Side-chain swaps in a minibinder against CutA

The target was the divalent-cation tolerance protein CutA from Alteromonadaceae.

Target sequence: MKASACLALTTCPSEDVAQKLASELVKRRLAACVNIIPGITSVYSWQGQVNQDAECKLLIKTRQDVVQAAYNCVIELHPYDVPEWMIIIVAGGSEDYLSWLDNSIKT

Starting binder sequence: GKREISKKEFLKIYKEFYENNKDKMPRPIKAVDPEESDDLTFILDEYIVKNKDGSESLVIAVSIYDEDDNLVGMMGGKRKVEEIKKDN

All structures and binding effects described here were predicted by computer, not measured in a laboratory.

1. The first candidate swapped I to L at position 60 and M to N at position 75 of the binder, and was predicted to bind worse than the starting sequence. The original residues, on strands 3 and 4, had only grazed target I75 and Y71, respectively. The candidate could not be placed reliably on the target. Asparagine suits strands less well than methionine, but neither swap was tested alone. The starting design remained the parent sequence.

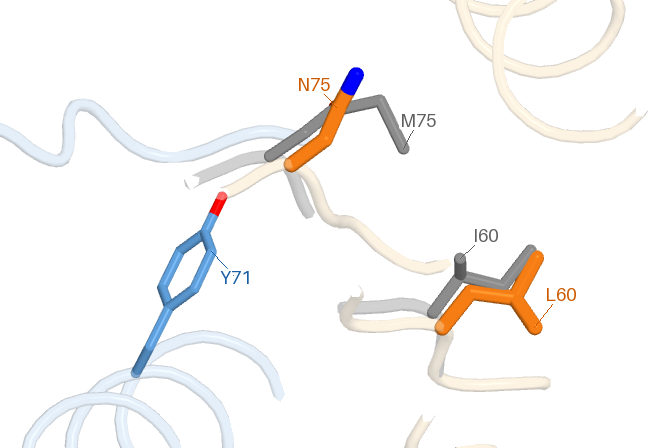
I to L at position 60 and M to N at position 75, with old side chains gray, new ones orange and target Y71 blue. These views use one predicted model apiece and draw its polar contacts as dashes; the text follows the consensus of the predictions, so the two can differ.

2. Swapping D to I at position 23, L to M at position 71 and G to Y at position 76 greatly reduced predicted binding. In the parent sequence, the backbones of binder L71 and G76 had hydrogen-bonded to target Q64 and Y71, respectively, while binder D23 skimmed target W46. No dependable complex emerged. Glycine lets a strand approach its partner closely, so a tyrosine ring may have crowded the interface. The swaps were dropped.

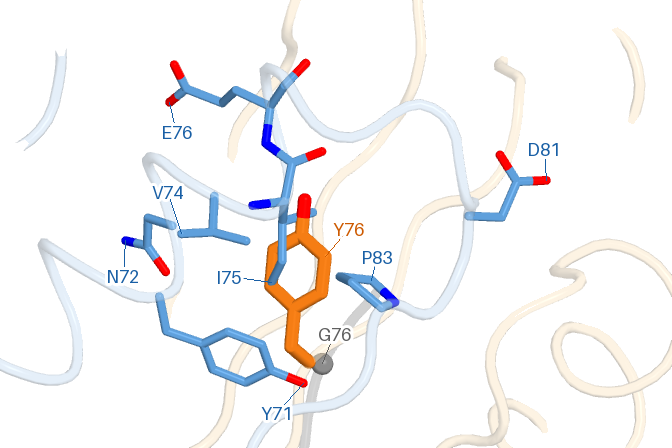
G to Y at position 76, overlaid on the parent's pose near target Y71, N72, I75 and D81.

3. A candidate with P to W at position 26, Y to N at position 47 and I to Y at position 60 underperformed badly in silico. The binder's loop residue P26 had rested against target Y44 and W46. On strand 2, binder Y47 had lain along target N72 and E76, hydrogen-bonding to the latter. Asparagine may have been too short to do the same, but the new binding mode was uncertain. The parent sequence stood.

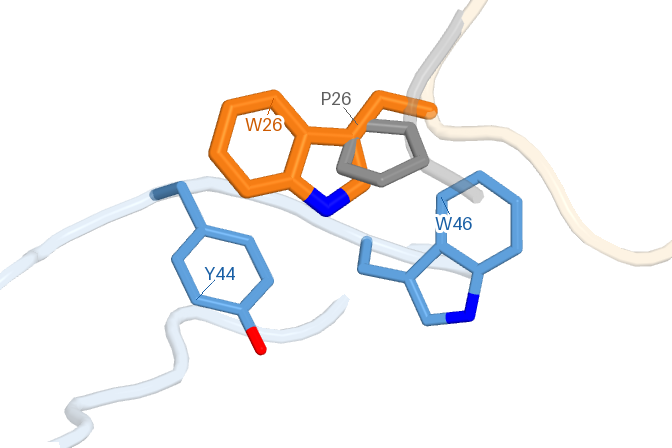
P to W at position 26, beside target Y44 and W46.

4. With V to I at position 49 and I to R at position 60, predicted binding improved. Binder I49, on strand 2, leaned on target E76 as valine had, while R60 lightly touched target N72 and I75. Binder D45 now bonded to target N72 through its backbone, and binder Y47 gained a bond to the backbone of that same residue. Binder F17 and N21 lost their packing against target V82. These exchanges did not clearly explain the gain. This candidate became the parent sequence.

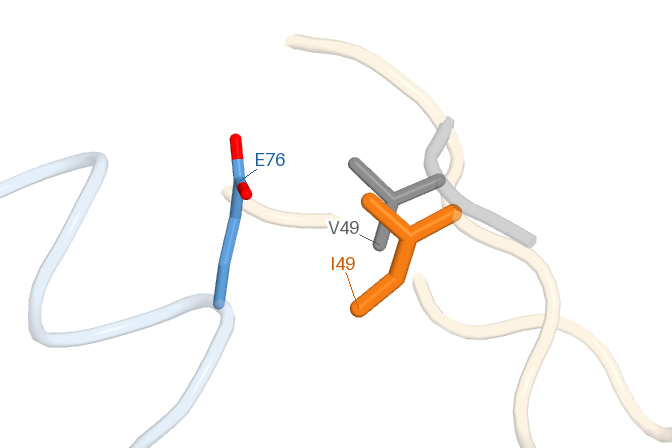
V to I at position 49, beside target E76.

5. Together, D to E at position 23, R to V at position 27 and G to N at position 77 were predicted to be very harmful. The backbone of binder D23 had bonded to target Q47, binder R27 had no lasting partner, and binder G77 had brushed target I75, D81 and V82. A side chain at position 77 may have disturbed the fit of strand 4, though there was no trustworthy model to show it. None was kept.

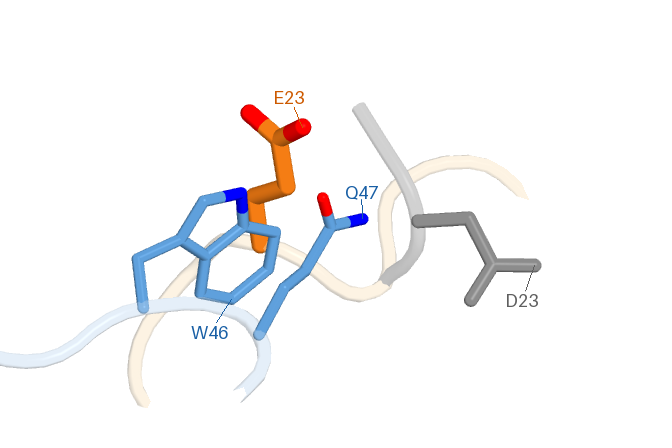
D to E at position 23, overlaid on the parent's pose near target W46 and Q47.

6. The next candidate carried N to W at position 21 and Y to I at position 47, and was predicted to bind far worse. Binder N21, in helix 1, had only skimmed target V82, whereas binder Y47 had hydrogen-bonded to target E76 and the backbone of N72. The new arrangement was unresolved. Isoleucine has no hydroxyl to make those bonds, although the bulky tryptophan could also have contributed. The parent sequence was retained.

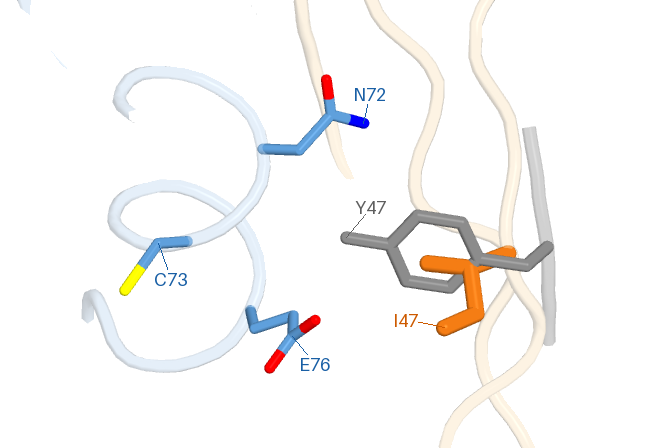
Y to I at position 47, overlaid on the parent's pose near target N72, C73 and E76.

7. Swapping F to I at position 17 and A to S at position 61 gave a candidate that outperformed the parent sequence in silico. On strand 3, binder S61 kept alanine's backbone bond to target Q68 and its contact with Y71, and added hydrogen bonds to target Q68 and N72. A small hydroxyl suits these amide side chains and plausibly helped. However, binder I17 also came within reach of target V82, and binder N21 settled back against it, so the credit could not be divided. Both swaps were carried forward.

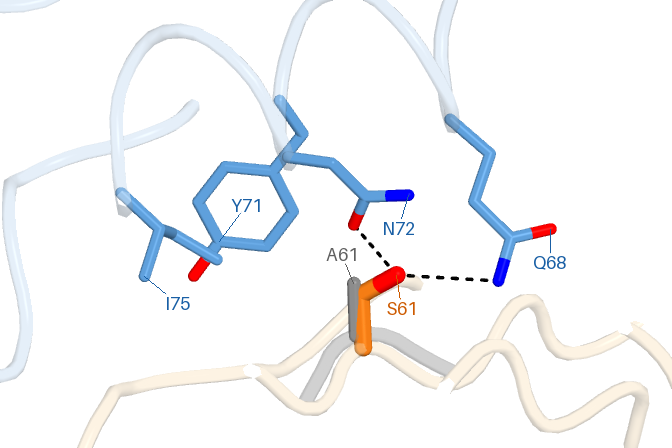
A to S at position 61, among target Q68, Y71, N72 and I75.

8. The combination of I to P at position 29, S to A at position 37 and V to I at position 62 was predicted to be helpful. In the binder's loops, position 29 lost a faint contact with target V82, and position 37 had no steady partner before or after. Binder I62 grazed target Q68 just as valine had. The contacts did not account for the improvement. All three swaps entered the parent sequence.

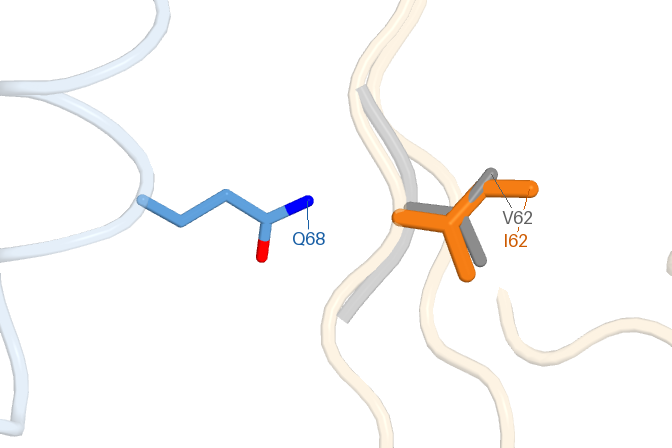
V to I at position 62, beside target Q68.

9. After swaps of P to A at position 26 and I to L at position 62, predicted binding was reduced. Binder P26 had nestled against target Y44, but alanine only brushed Y44 and W46. Binder position 62 kept its marginal contact with target Q68. Proline's ring fits well against aromatic faces, so losing it was a reasonable explanation, though leucine's weaker preference for strands was another. The candidate was set aside.

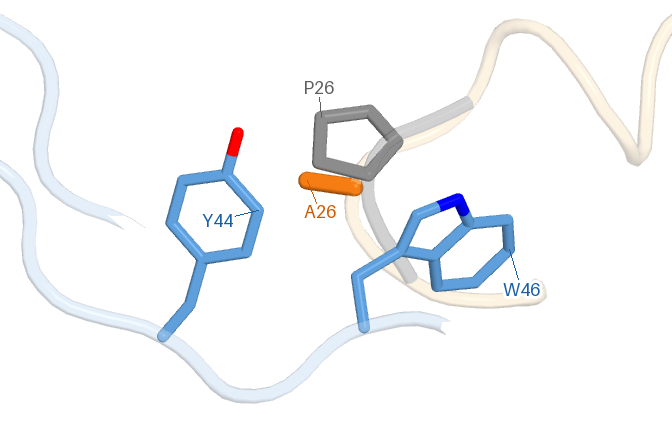
P to A at position 26, beside target Y44 and W46.

10. Swapping K to A at position 24, P to V at position 28 and E to D at position 83 left predicted binding essentially unchanged. Binder positions 24 and 83 had no stable target contact in either form. Binder V28 gained a hydrophobic contact with target V82 while binder M25 lost one, perhaps an even trade. A salt bridge also appeared between binder R27 and target D53, without a net gain. The parent sequence stayed.

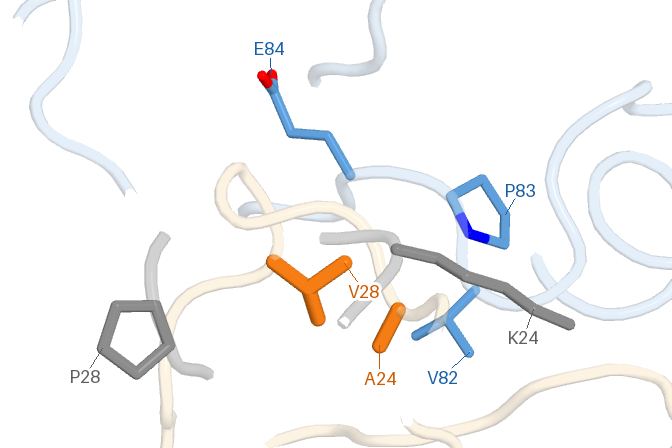
P to V at position 28 and K to A at position 24, with the parent overlaid on the new pose near target V82, P83 and E84.

11. The pair P to R at position 26 and K to R at position 52 was predicted to be harmless, with no clear benefit. Binder R26 preserved the contact with target Y44 and formed a salt bridge with target E55. Arginine's long side chain can lie along an aromatic ring, which may have let it stand in for proline. Binder K52 had sat near the similarly charged target K20, whereas R52 made no lasting contact. Neither swap was adopted.

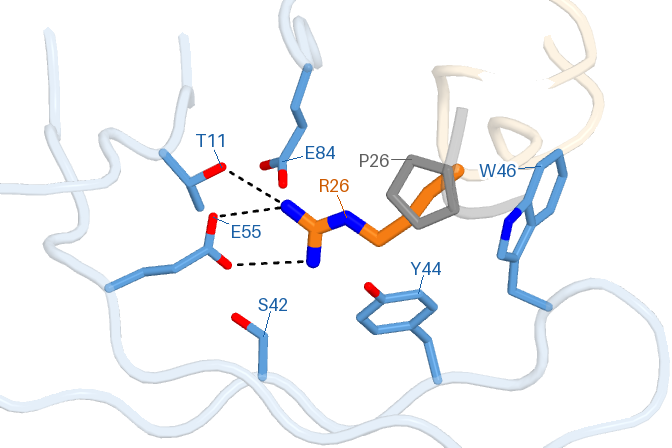
P to R at position 26, with target residues including Y44, W46 and E55.

12. A candidate combining K to A at position 24, P to V at position 28 and E to D at position 46 performed about like the parent sequence in silico. Binder V28 met target V82 and E84, binder A24 grazed target W46, and binder position 46 remained without a partner. Among other shifts, binder Y18 gained packing against target V82, while binder Y47 and K78 lost theirs against target E76 and D81, respectively. Gains and losses apparently balanced, and the swaps were not kept.

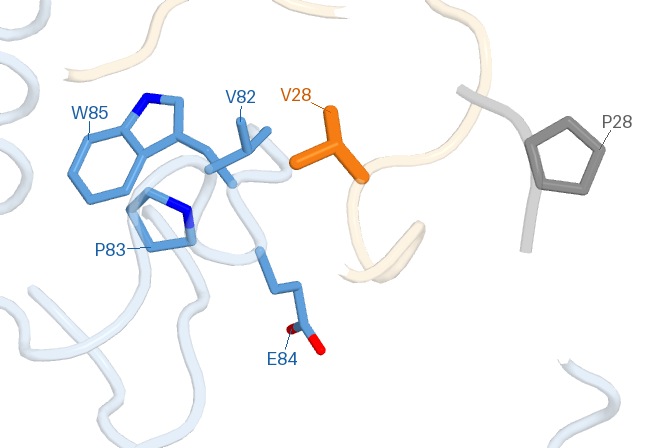
P to V at position 28, with the parent overlaid on the new pose near target V82, P83, E84 and W85.

13. Swaps of M to H at position 25 and G to V at position 76 sharply reduced predicted binding. The binder's loop residue M25 had bonded through its backbone to target W46 and rested on V82, while the backbone of binder G76 had bonded to target Y71. No convincing pose was found. As in candidate 2, position 76 may have lacked room for a side chain, but losing the hydrophobic methionine could also have mattered. Both swaps were discarded.

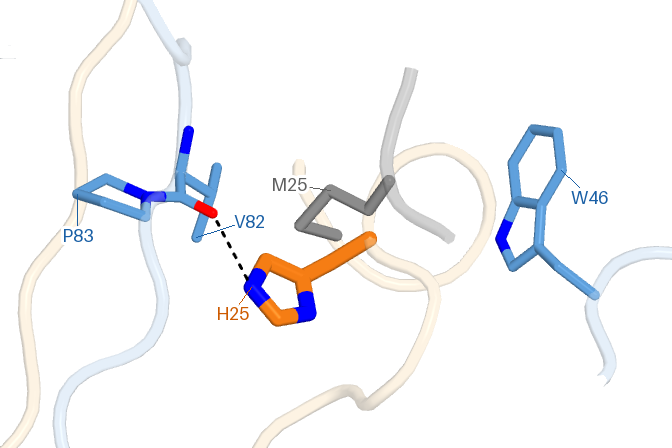
M to H at position 25, near target W46, V82 and P83.

14. With Y to Q at position 47 and M to F at position 75, the candidate underperformed in silico. Binder Q47 scarcely reached target E76, losing tyrosine's hydrogen bond and its packing along target N72 and E76. Binder K78 also lost its packing against target I75 and D81. Binder F75, like methionine, only skimmed target Y71, making the missing tyrosine the likelier cause. The parent sequence stood.

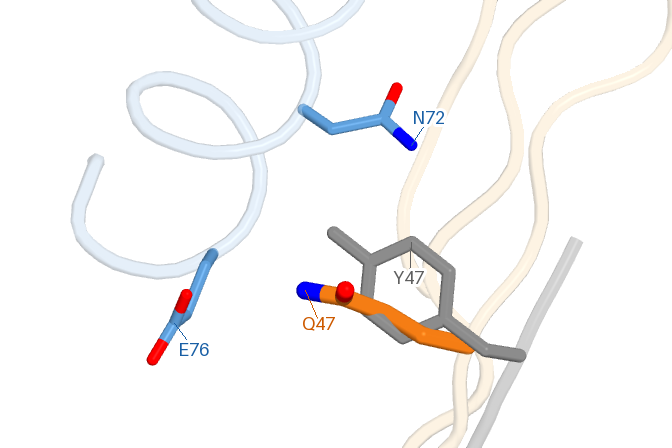
Y to Q at position 47, beside target N72 and E76.

15. Swapping R to G at position 60 and M to E at position 74 was predicted to be severely harmful. On strand 4, binder M74 had covered a largely hydrophobic patch formed by target V67, Q68, Y71, W85 and I87, whereas binder R60 had merely brushed target I75. The candidate had no reliable placement. Burying glutamate's charge in that patch would probably be costly, and glycine may also have loosened strand 3. Neither swap was kept.

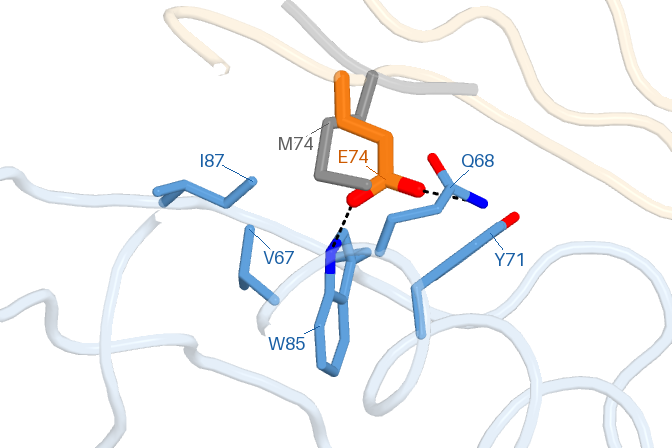
M to E at position 74, among target V67, Q68, Y71, W85 and I87.

16. A candidate with V to Q at position 59 and G to N at position 77 was predicted to bind much worse. Binder Q59 kept valine's contact with target I75, reached E76 and bonded to the backbone of target N72. Binder N77 grazed only target I75, where glycine had also brushed D81 and V82. Meanwhile, binder Y47 lost its hold on target E76, and binder K78 lost its bond to the backbone of target I75. The larger side chains may have displaced more valuable interactions than they added. The parent sequence was retained.

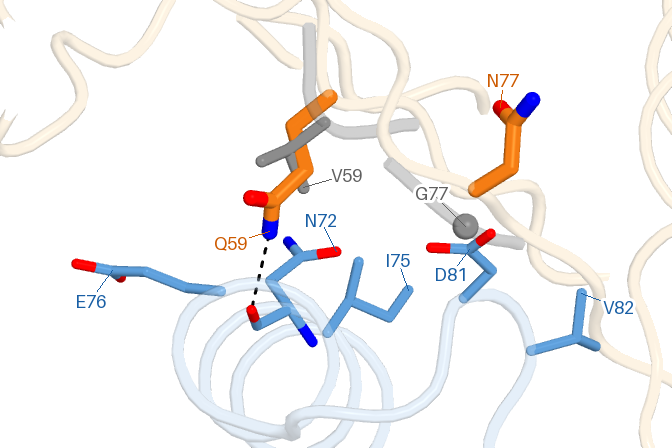
V to Q at position 59 and G to N at position 77, near target N72, I75, E76, D81 and V82.

17. With N to D at position 21, N to L at position 70 and M to Y at position 75, predicted binding was about the same. Binder D21 still lay against target V82, while binder L70 and Y75 made only glancing contact with target Q64 and Y71, respectively. Binder M25 shifted its packing from target V82 to W46, and binder P26 lost its packing against target Y44. This loop apparently had some freedom to rearrange. The swaps were not carried forward.

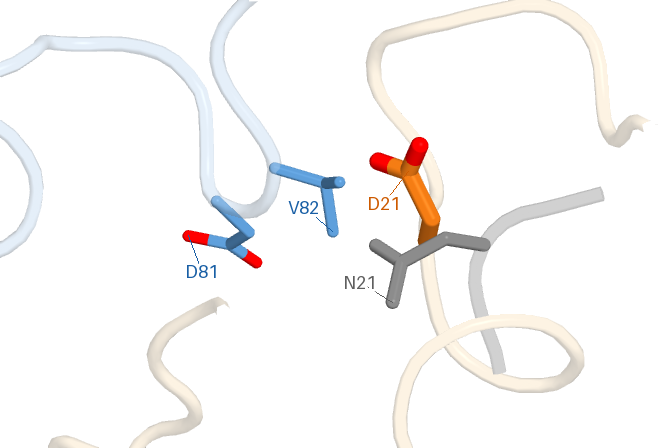
N to D at position 21, beside target D81 and V82.

The best design overall was candidate 8, which was predicted to bind far better than the starting sequence and had a confidently modelled interface. It carried F to I at position 17, I to P at position 29, S to A at position 37, V to I at position 49, I to R at position 60, A to S at position 61 and V to I at position 62.

Final binder sequence: GKREISKKEFLKIYKEIYENNKDKMPRPPKAVDPEEADDLTFILDEYIIKNKDGSESLVRSISIYDEDDNLVGMMGGKRKVEEIKKDN

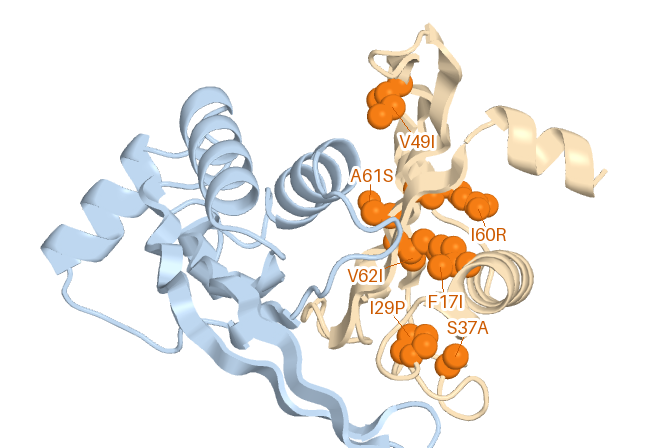
The whole final complex, with the target pale blue, the binder pale orange and side chains that differ from the start as orange spheres.

The predictions favored binder strands laid closely against the target helix bearing Q68, Y71, N72, I75 and E76. Because swaps always came in groups, the preferences at single positions are inferences. On the nonpolar side, the models favored binder M74 over the patch around target W85, a compact V59 against target I75, and an aliphatic residue at binder position 49 beside target E76. On the polar side, they favored binder Y47 reaching target E76 and a small hydroxyl at binder position 61 bridging target Q68 and N72, supported by binder D45 and S63. Binder K78 tied into the target backbone around the end of the helix. At binder position 26, proline or arginine could cover target Y44.

The predictions disfavored candidates that replaced binder Y47, put a charge at position 74, or added side chains at glycines 76 and 77. New salt bridges from the binder's loop brought no net gain, so the favored course was to preserve the close fit of the strands and add hydrogen bonds where they displaced nothing important.